User: The target is a bacterial 1,4-alpha-glucan branching enzyme.

Target sequence: MTRPVEGEHEHAREIRSTDEHEEHPGQTLVTTSHQVIRDWAEKRGARPATVPGTEHGGRPGVLRFDFPGFGGEGLQEISWDEWFKTFDERKLNFIYQEHTADGKQSNFFRLENPKRADA

Starting minibinder sequence: SLERTFVTFILSLLNGNPKLERQLKKLAKKFKKEVKKNGGKVSKKMVRKYMKKFIRIQKQLGHYYGEAIETLLDFLDKQ

The two are predicted to dock like this:
């Protein structure tokens, strides 16, 4: 289930399926595809999560991934279903890298709503 | 607590970049120290101060966490 990527994304490559990848290391990528996001996270051993205490009306607040060994100790794990529902309800883009410029696997991602002032 | 929420958010941004890790861990430690000096109380002004410091770190390292910042700030406005 994939909604269109919205907004201006200078220098970001749109990824629509798990068959599409970076053209070179360090390239910024953007997607709204659940399968792309889940595949990216699972390759890194990451679990879908949220920051406790940021809940909105019983819904998850700040969305994160808990990367093993990378400071996720205080995060609350949530289901993929809840993560993606929240992601879609907020009309977020997933902006990420596959590899750093020097070719190492990257855990970099950020979420943005392209219609907000600081997107 | 607001302290726990902010520290959890900051530490969740660690991604294996050693320079980013060092700067974010230092920021979290400084925040905890300021809260302790303030008798364990956290103000919105204090959180905004440390959010500004965080924004400078992300700009220096080419990382931008806009939606997460907006969500956390929206939460603070409800406190």
């Amino acid at each position: 289930m994939t909604r269109p990527v919205e907004g201006e994304h200078e220098h970001a490559r749109e990824i629509r399926s798990t068959d599409e990848h970076e053209e070179h290391p360090g390239q910024t990528l953007v997607t709204t595809s659940h399968q792309v996001i889940r595949d990216w996270a699972e390759k890194r051993g990451a679990r879908p999560a949220t920051v406790p205490g940021t809940e909105h009306g019983g819904r998850p607040g700040v969305l994160r991934f808990d990367f093993p060994g990378f400071g996720g100790e205080g995060l609350q794990e949530i289901s993929w279903d809840e993560w993606f529902k929240t992601f879609d309800e907020r009309k977020l883009n997933f902006i990420y890298q596959e590899h750093t410029a020097d070719g190492k696997q990257s855990n970099f991602f950020r979420l943005e709503n392209p219609k907000r002032a600081d997107a | 607590s607001l302290e726990r929420t902010f520290v959890t958010f900051i530490l969740s941004l660690l991604n294996g970049n050693p320079k980013l890790e060092r700067q974010l861990k230092k920021l979290a430690k400084k925040f905890k120290k300021e809260v302790k000096k303030n008798g364990g109380k956290v103000s919105k002004k204090m959180v905004r101060k440390y959010m500004k410091k965080f924004i400078r770190i992300q700009k220096q390292l080419g990382h931008y966490y806009g939606e997460a910042i907006e969500t956390l700030l929206d939460f603070l406005d409800k406190q």

Reply: All structures here, and all verdicts on whether binding rises, falls or holds steady, are computed rather than measured.

User: What does E70Q do to the binder?

Reply: E70Q is predicted to be neutral, so the parent sequence stays as it is. In helix 4, E70 lies against the target's R116 and forms a salt bridge with it, whereas the uncharged glutamine only grazes that arginine. Binder T71 also loses contact with target G61. This particular salt bridge appears dispensable.

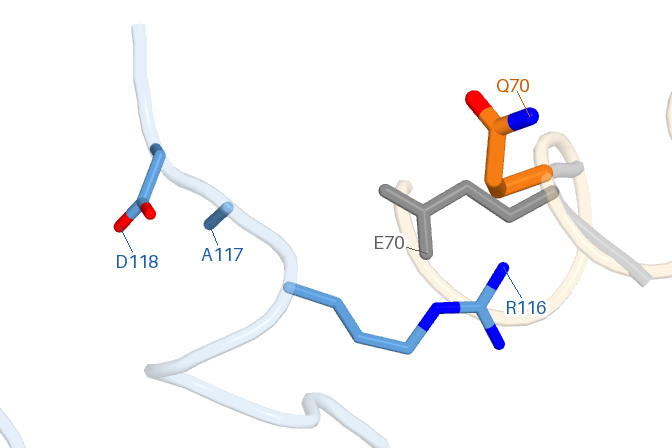
E70Q beside target R116, A117 and D118, with the old side chain in gray, the new one in orange and target residues in blue. The close-ups each come from a single predicted structure, whose polar contacts are dashed; the description keeps to bonds found in a majority of the models.

User: What about N15I together with E21L?

Reply: This mutant ranks far worse. In the parent sequence, loop residue N15 rests on the target's N107, while E21 in helix 2 hardly reaches the target's F70. The mutant cannot be placed reliably on the target, so there are no new contacts to interpret, and neither replacement can be blamed alone.

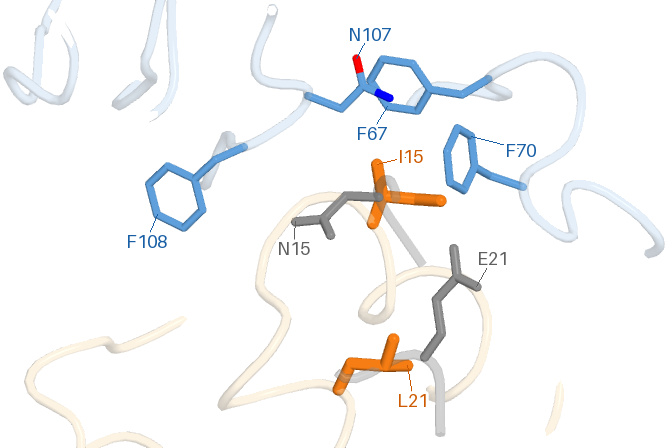
N15I and E21L with target F67, F70, N107 and F108.

User: How does E67R fare?

Reply: E67R is predicted to impair binding. The glutamate, in helix 4, forms a salt bridge with target R90 and sits against target L92 and L111. The mutant's position is uncertain, but a plausible explanation is that a positive side chain facing R90 turns attraction into repulsion.

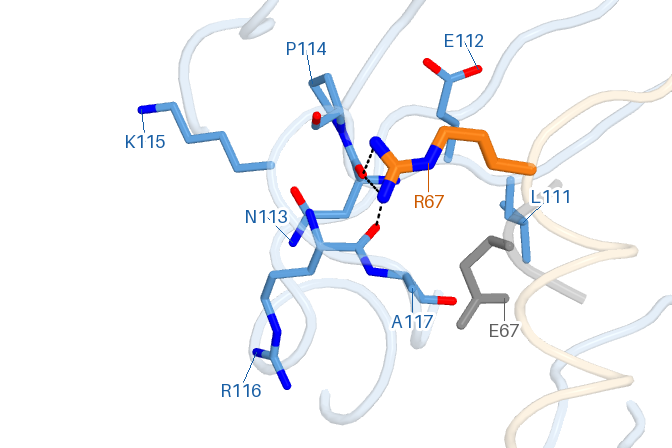
E67R alongside the target stretch from L111 to A117.

User: And E21D combined with K78R?

Reply: The pair ranks better and becomes the parent sequence. Near the end of helix 4, K78 only brushes target H56, while R78 settles against it, perhaps because its flat guanidinium group suits the ring. D21 makes no lasting target contact, and binder D74 loses its salt bridge to target R116. The contacts point toward R78, but neither replacement is tested alone.

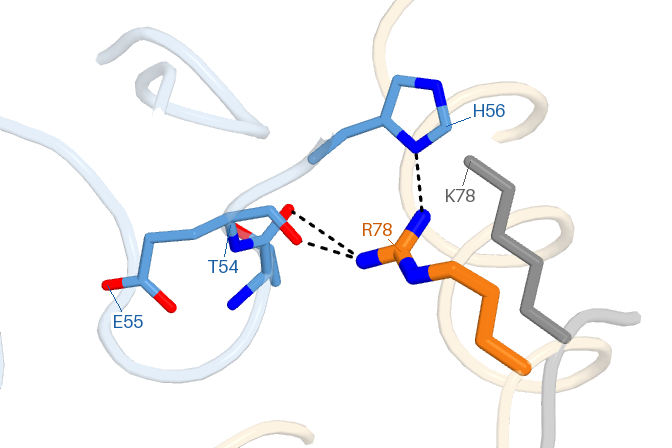
K78R near target T54, E55 and H56.

User: What happens with T8D?

Reply: The predicted effect of T8D is strongly negative. T8, in helix 1, nestles against the target's V51, G74 and L75, and no dependable arrangement emerges with aspartate. This largely nonpolar patch probably accommodates threonine's methyl group while offering a carboxylate little in return for shedding water.

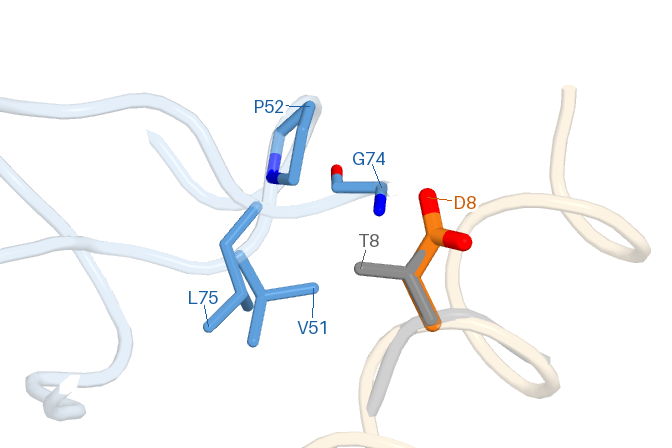
T8D among target V51, P52, G74 and L75.

User: What is the outcome for F75A?

Reply: F75A is predicted to boost binding greatly, and it is carried forward. The phenylalanine in helix 4 lies on the target loop at G53 and T54. Alanine keeps only the T54 contact, while binder E67 gains one with target E112. The ring may have been too bulky here, with its removal letting the helix seat more comfortably.

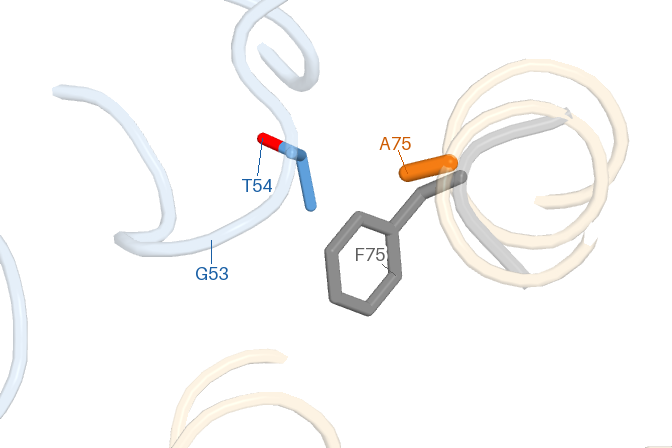
F75A next to target G53 and T54.

User: How does Y65Q compare with that parent sequence?

Reply: Y65Q ranks worse. Both side chains at this loop position lean on target R110, and binder L13 even gains a contact with target R64, so the contacts alone do not explain the drop. An aromatic face may be a better partner for arginine than a flexible amide is.

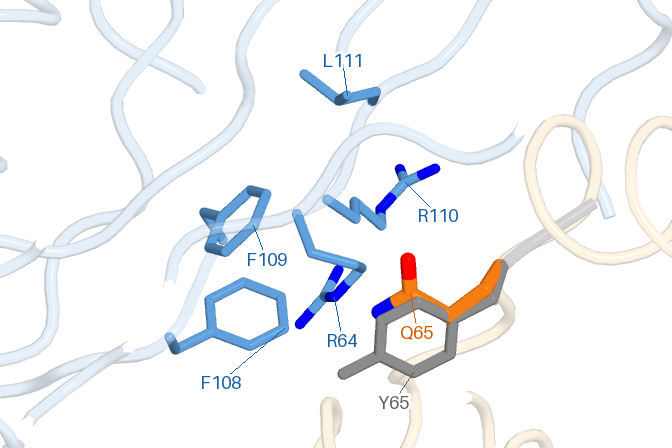
Y65Q with target R64 and F108 through L111.

User: Suppose F9H and E67D are made together.

Reply: Together they are predicted to be highly deleterious. F9 in helix 1 covers the target's V51 and V62. E67 pairs with target R90, touches L92 and E112, and hydrogen-bonds to E112 through its backbone. The mutant has no trustworthy placement. A more polar ring against the valines and a shorter acid could both cost something, but this pair does not separate them.

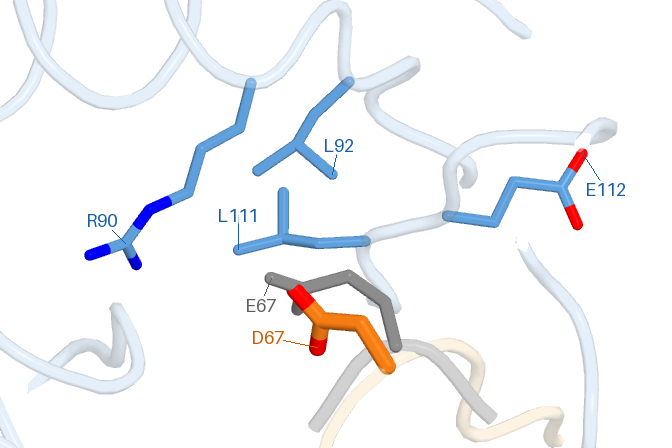
The E67D replacement of the double mutant, with target R90, L92, L111 and E112.

User: And E67D by itself?

Reply: E67D alone is predicted to diminish binding, though less than the pair. Aspartate keeps the salt bridge to target R90 and the contact with L92, and adds a bridge to R116, but no longer engages E112. Elsewhere, binder E70 settles against target R116 and binder N15 leaves target F108. Glutamate's reach seems to matter as well as its charge, and the pair's steeper fall suggests that F9H adds harm.

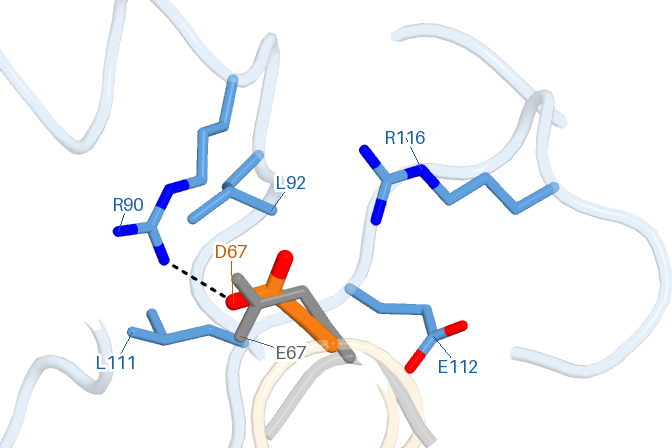
E67D with target R90, L92, L111, E112 and R116.

User: What comes of T8S plus E70P?

Reply: That mutant ranks far below the parent sequence, and its position on the target is unresolved. Serine lacks the methyl group that T8 brings to target V51, G74 and L75. Proline removes E70's salt bridge to target R116 and may distort helix 4. Since E70Q is predicted to be neutral, the lost charge is an unlikely sole cause, but either replacement could be responsible.

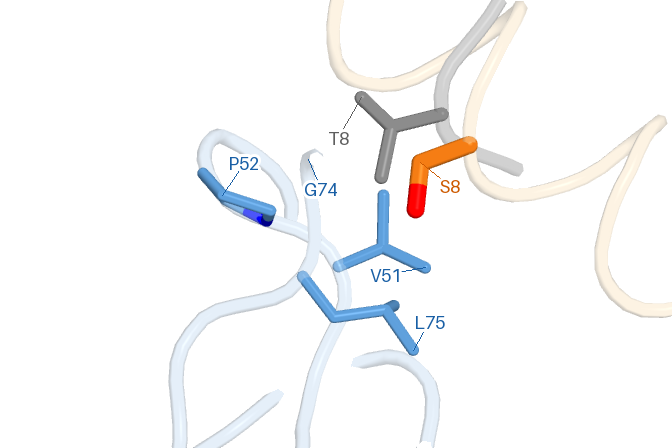
T8S, with the mutant overlaid on the parent's pose, near target V51, P52, G74 and L75.

User: What about F9H with L11H?

Reply: These replacements are predicted to impair binding severely. Both lie in helix 1, where F9 meets target V51 and V62 and L11 meets target G71. No reliable complex is obtained. Making this hydrophobic surface more polar is a likely cause, consistent with the other F9H mutant, although each histidine's share is unknown.

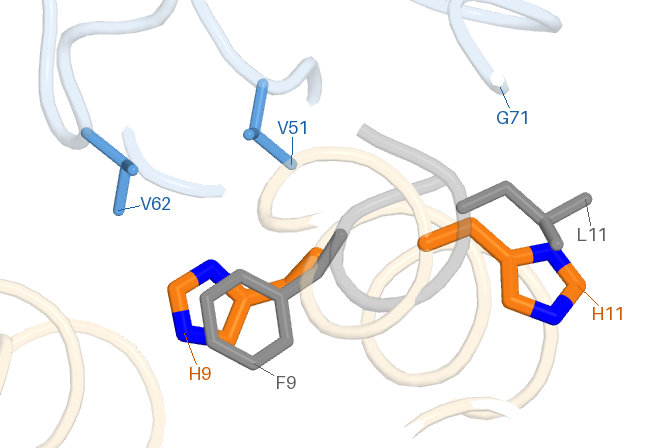
F9H and L11H with target V51, V62 and G71.

User: How does E67K turn out?

Reply: E67K ranks much worse. Lysine still touches target E112 and hydrogen-bonds to the backbone of target R116, but the R90 salt bridge and L92 contact disappear. Further along the helix, binder T71 loses target G61, and binder R78 loses its hydrogen bonds to the backbone of target T54 and E55. Taken with E67R, this suggests that a positive charge is poorly suited here.

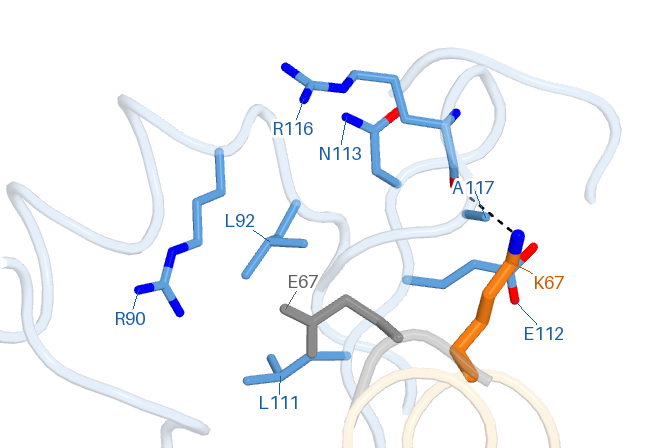
E67K with target residues including R90, L92, E112 and R116.

User: What does S12E do?

Reply: For S12E, the predicted effect is sharply negative. S12 in helix 1 hydrogen-bonds to target R64 through both backbone and side chain, and fits against R64 and L75. Glutamate might seem a natural partner for arginine, yet the mutant finds no convincing placement. The space is probably too tight for the longer, charged side chain.

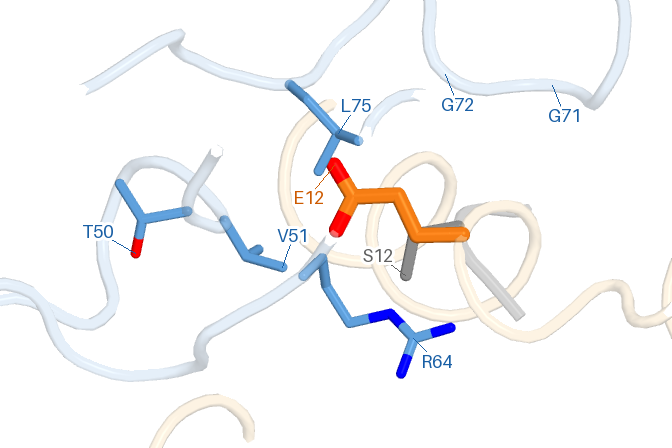
S12E, superimposed on the parent's pose, with target residues including V51, R64 and L75.

User: And H63K?

Reply: H63K is predicted to diminish binding greatly. Lysine touches target F108 just as histidine does, but its neighbors lose contacts: binder Y64 no longer makes its backbone hydrogen bond to target R110, Y65 comes off R110, and E67 stops resting on target E112. Histidine may hold this binder loop in a shape that supports those interactions.

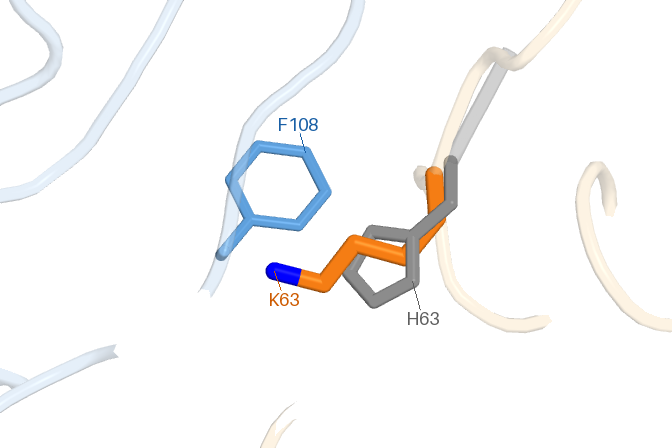
H63K beside target F108.

User: Where does N15S rank?

Reply: N15S ranks worse. Like asparagine, serine touches target N107 and F108, and it adds a hydrogen bond between its backbone and that of N107. Binder E70 also gains contact with target R116. These contacts give no clear reason for the decline.

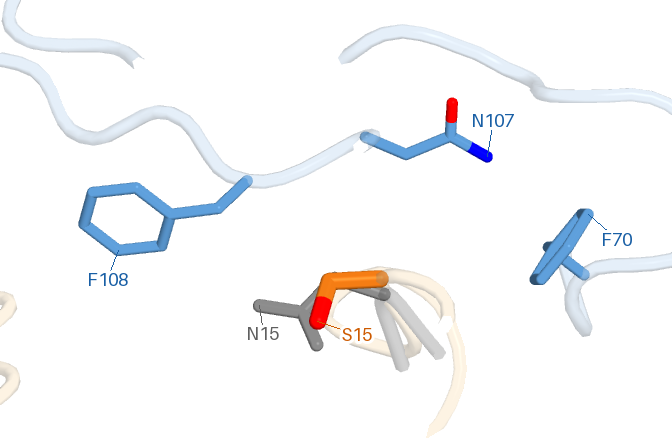
N15S near target F70, N107 and F108.

User: What is predicted for L72E?

Reply: L72E is predicted to be strongly deleterious. L72 in helix 4 only skims the target's T54 and V62, yet with glutamate the binder cannot be positioned with confidence. A charge may be poorly tolerated so near the valine, or may disturb the binder's own packing.

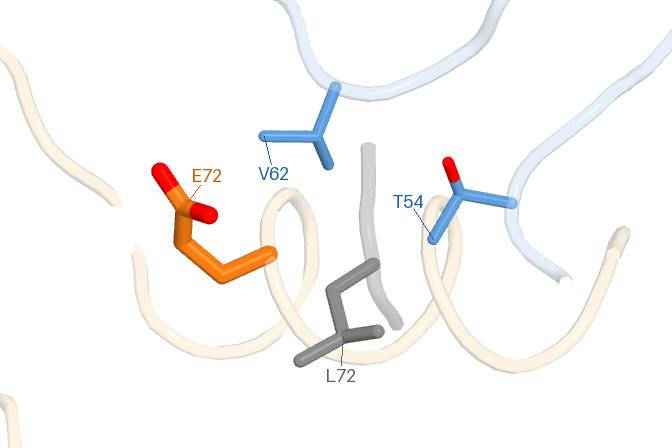
L72E, laid over the parent's pose, with target T54 and V62.

User: And L72F at the same position?

Reply: L72F is predicted to improve binding and joins the parent sequence. Phenylalanine makes solid contact with target T54, which leucine scarcely reaches, and binder T5 gains a contact with target G53. A larger nonpolar side chain seems to fill available room, which also fits the poor result with glutamate.

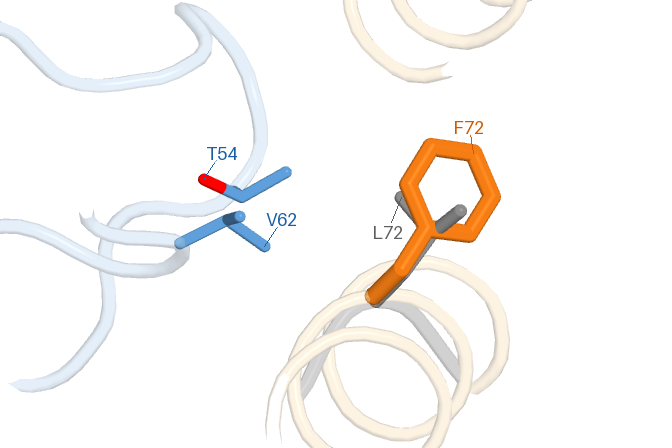
L72F with target T54 and V62.

User: What happens with N15L?

Reply: N15L ranks about the same, so N15 stays. Leucine keeps the contact with target N107 and exchanges target F108 for target F67 and F109. Meanwhile, binder L14 loses target F70 and binder H63 loses target F108. The new hydrophobic contacts may simply offset those given up.

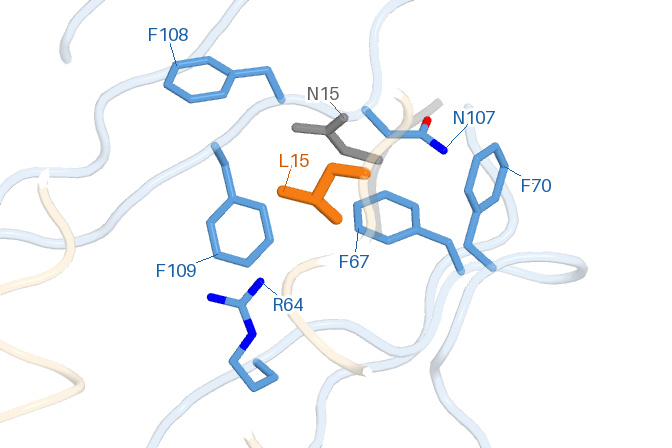
N15L among target R64, F67, F70 and N107 through F109.

User: How about Y64R with A75L?

Reply: The predicted effect of this pair is negative, and it is not kept. In the binder loop, R64 retains tyrosine's backbone hydrogen bond to target R110 and now lies against target R110 and A119. Binder L75 reaches target H56 as well as T54, while binder E67 shifts its packing from target E112 to L111. Renewed bulk at position 75 may undo part of the gain from F75A, but Y64R could also be responsible.

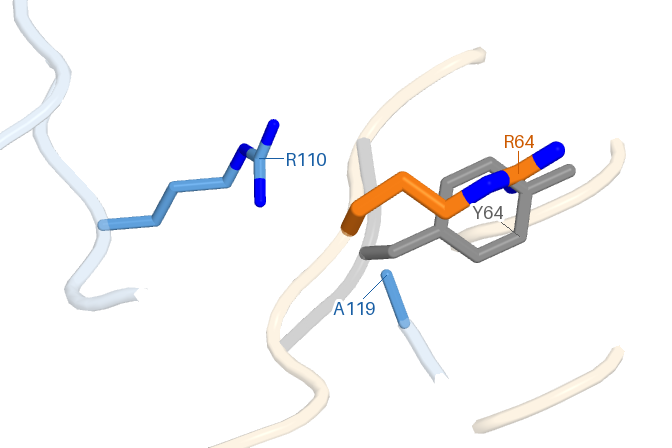
Y64R with target R110 and A119.

User: Which design ranks best overall?

Reply: The best carries E21D, L72F, F75A and K78R. It ranks far better than the start, and its interface is predicted with confidence.

Its sequence is: SLERTFVTFILSLLNGNPKLDRQLKKLAKKFKKEVKKNGGKVSKKMVRKYMKKFIRIQKQLGHYYGEAIETFLDALDRQ

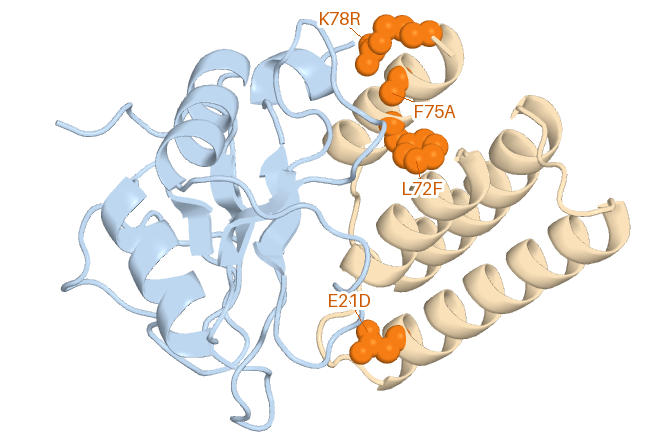
The whole final complex, with the target in pale blue, the binder in pale orange and side chains that differ from the start as orange spheres.

User: What does this target want from a binder?

Reply: In helix 1, the predictions favor uncharged, closely fitting side chains: T8 and hydrophobic F9 against the target's V51, V62 and L75 surface, and a small hydrogen-bonding S12 at target R64. In the binder's loops, they favor the rings of H63 and Y65 beside target F108 and R110, while position 15 accepts asparagine or leucine more readily than serine.

In helix 4, they favor glutamate at 67 to pair with target R90, and a large nonpolar residue at 72 with a small one at 75, both against target T54. R78 by target H56 is favored in combination with D21, whereas the charge at binder position 70 appears optional.

The predictions argue against acids at binder positions 8, 12 and 72, a positive or shortened side chain at 67, lysine at 63 and a bulky ring at 75. Histidine at 9 or 11 and proline at 70 are also suspect, though they appear only in double mutants.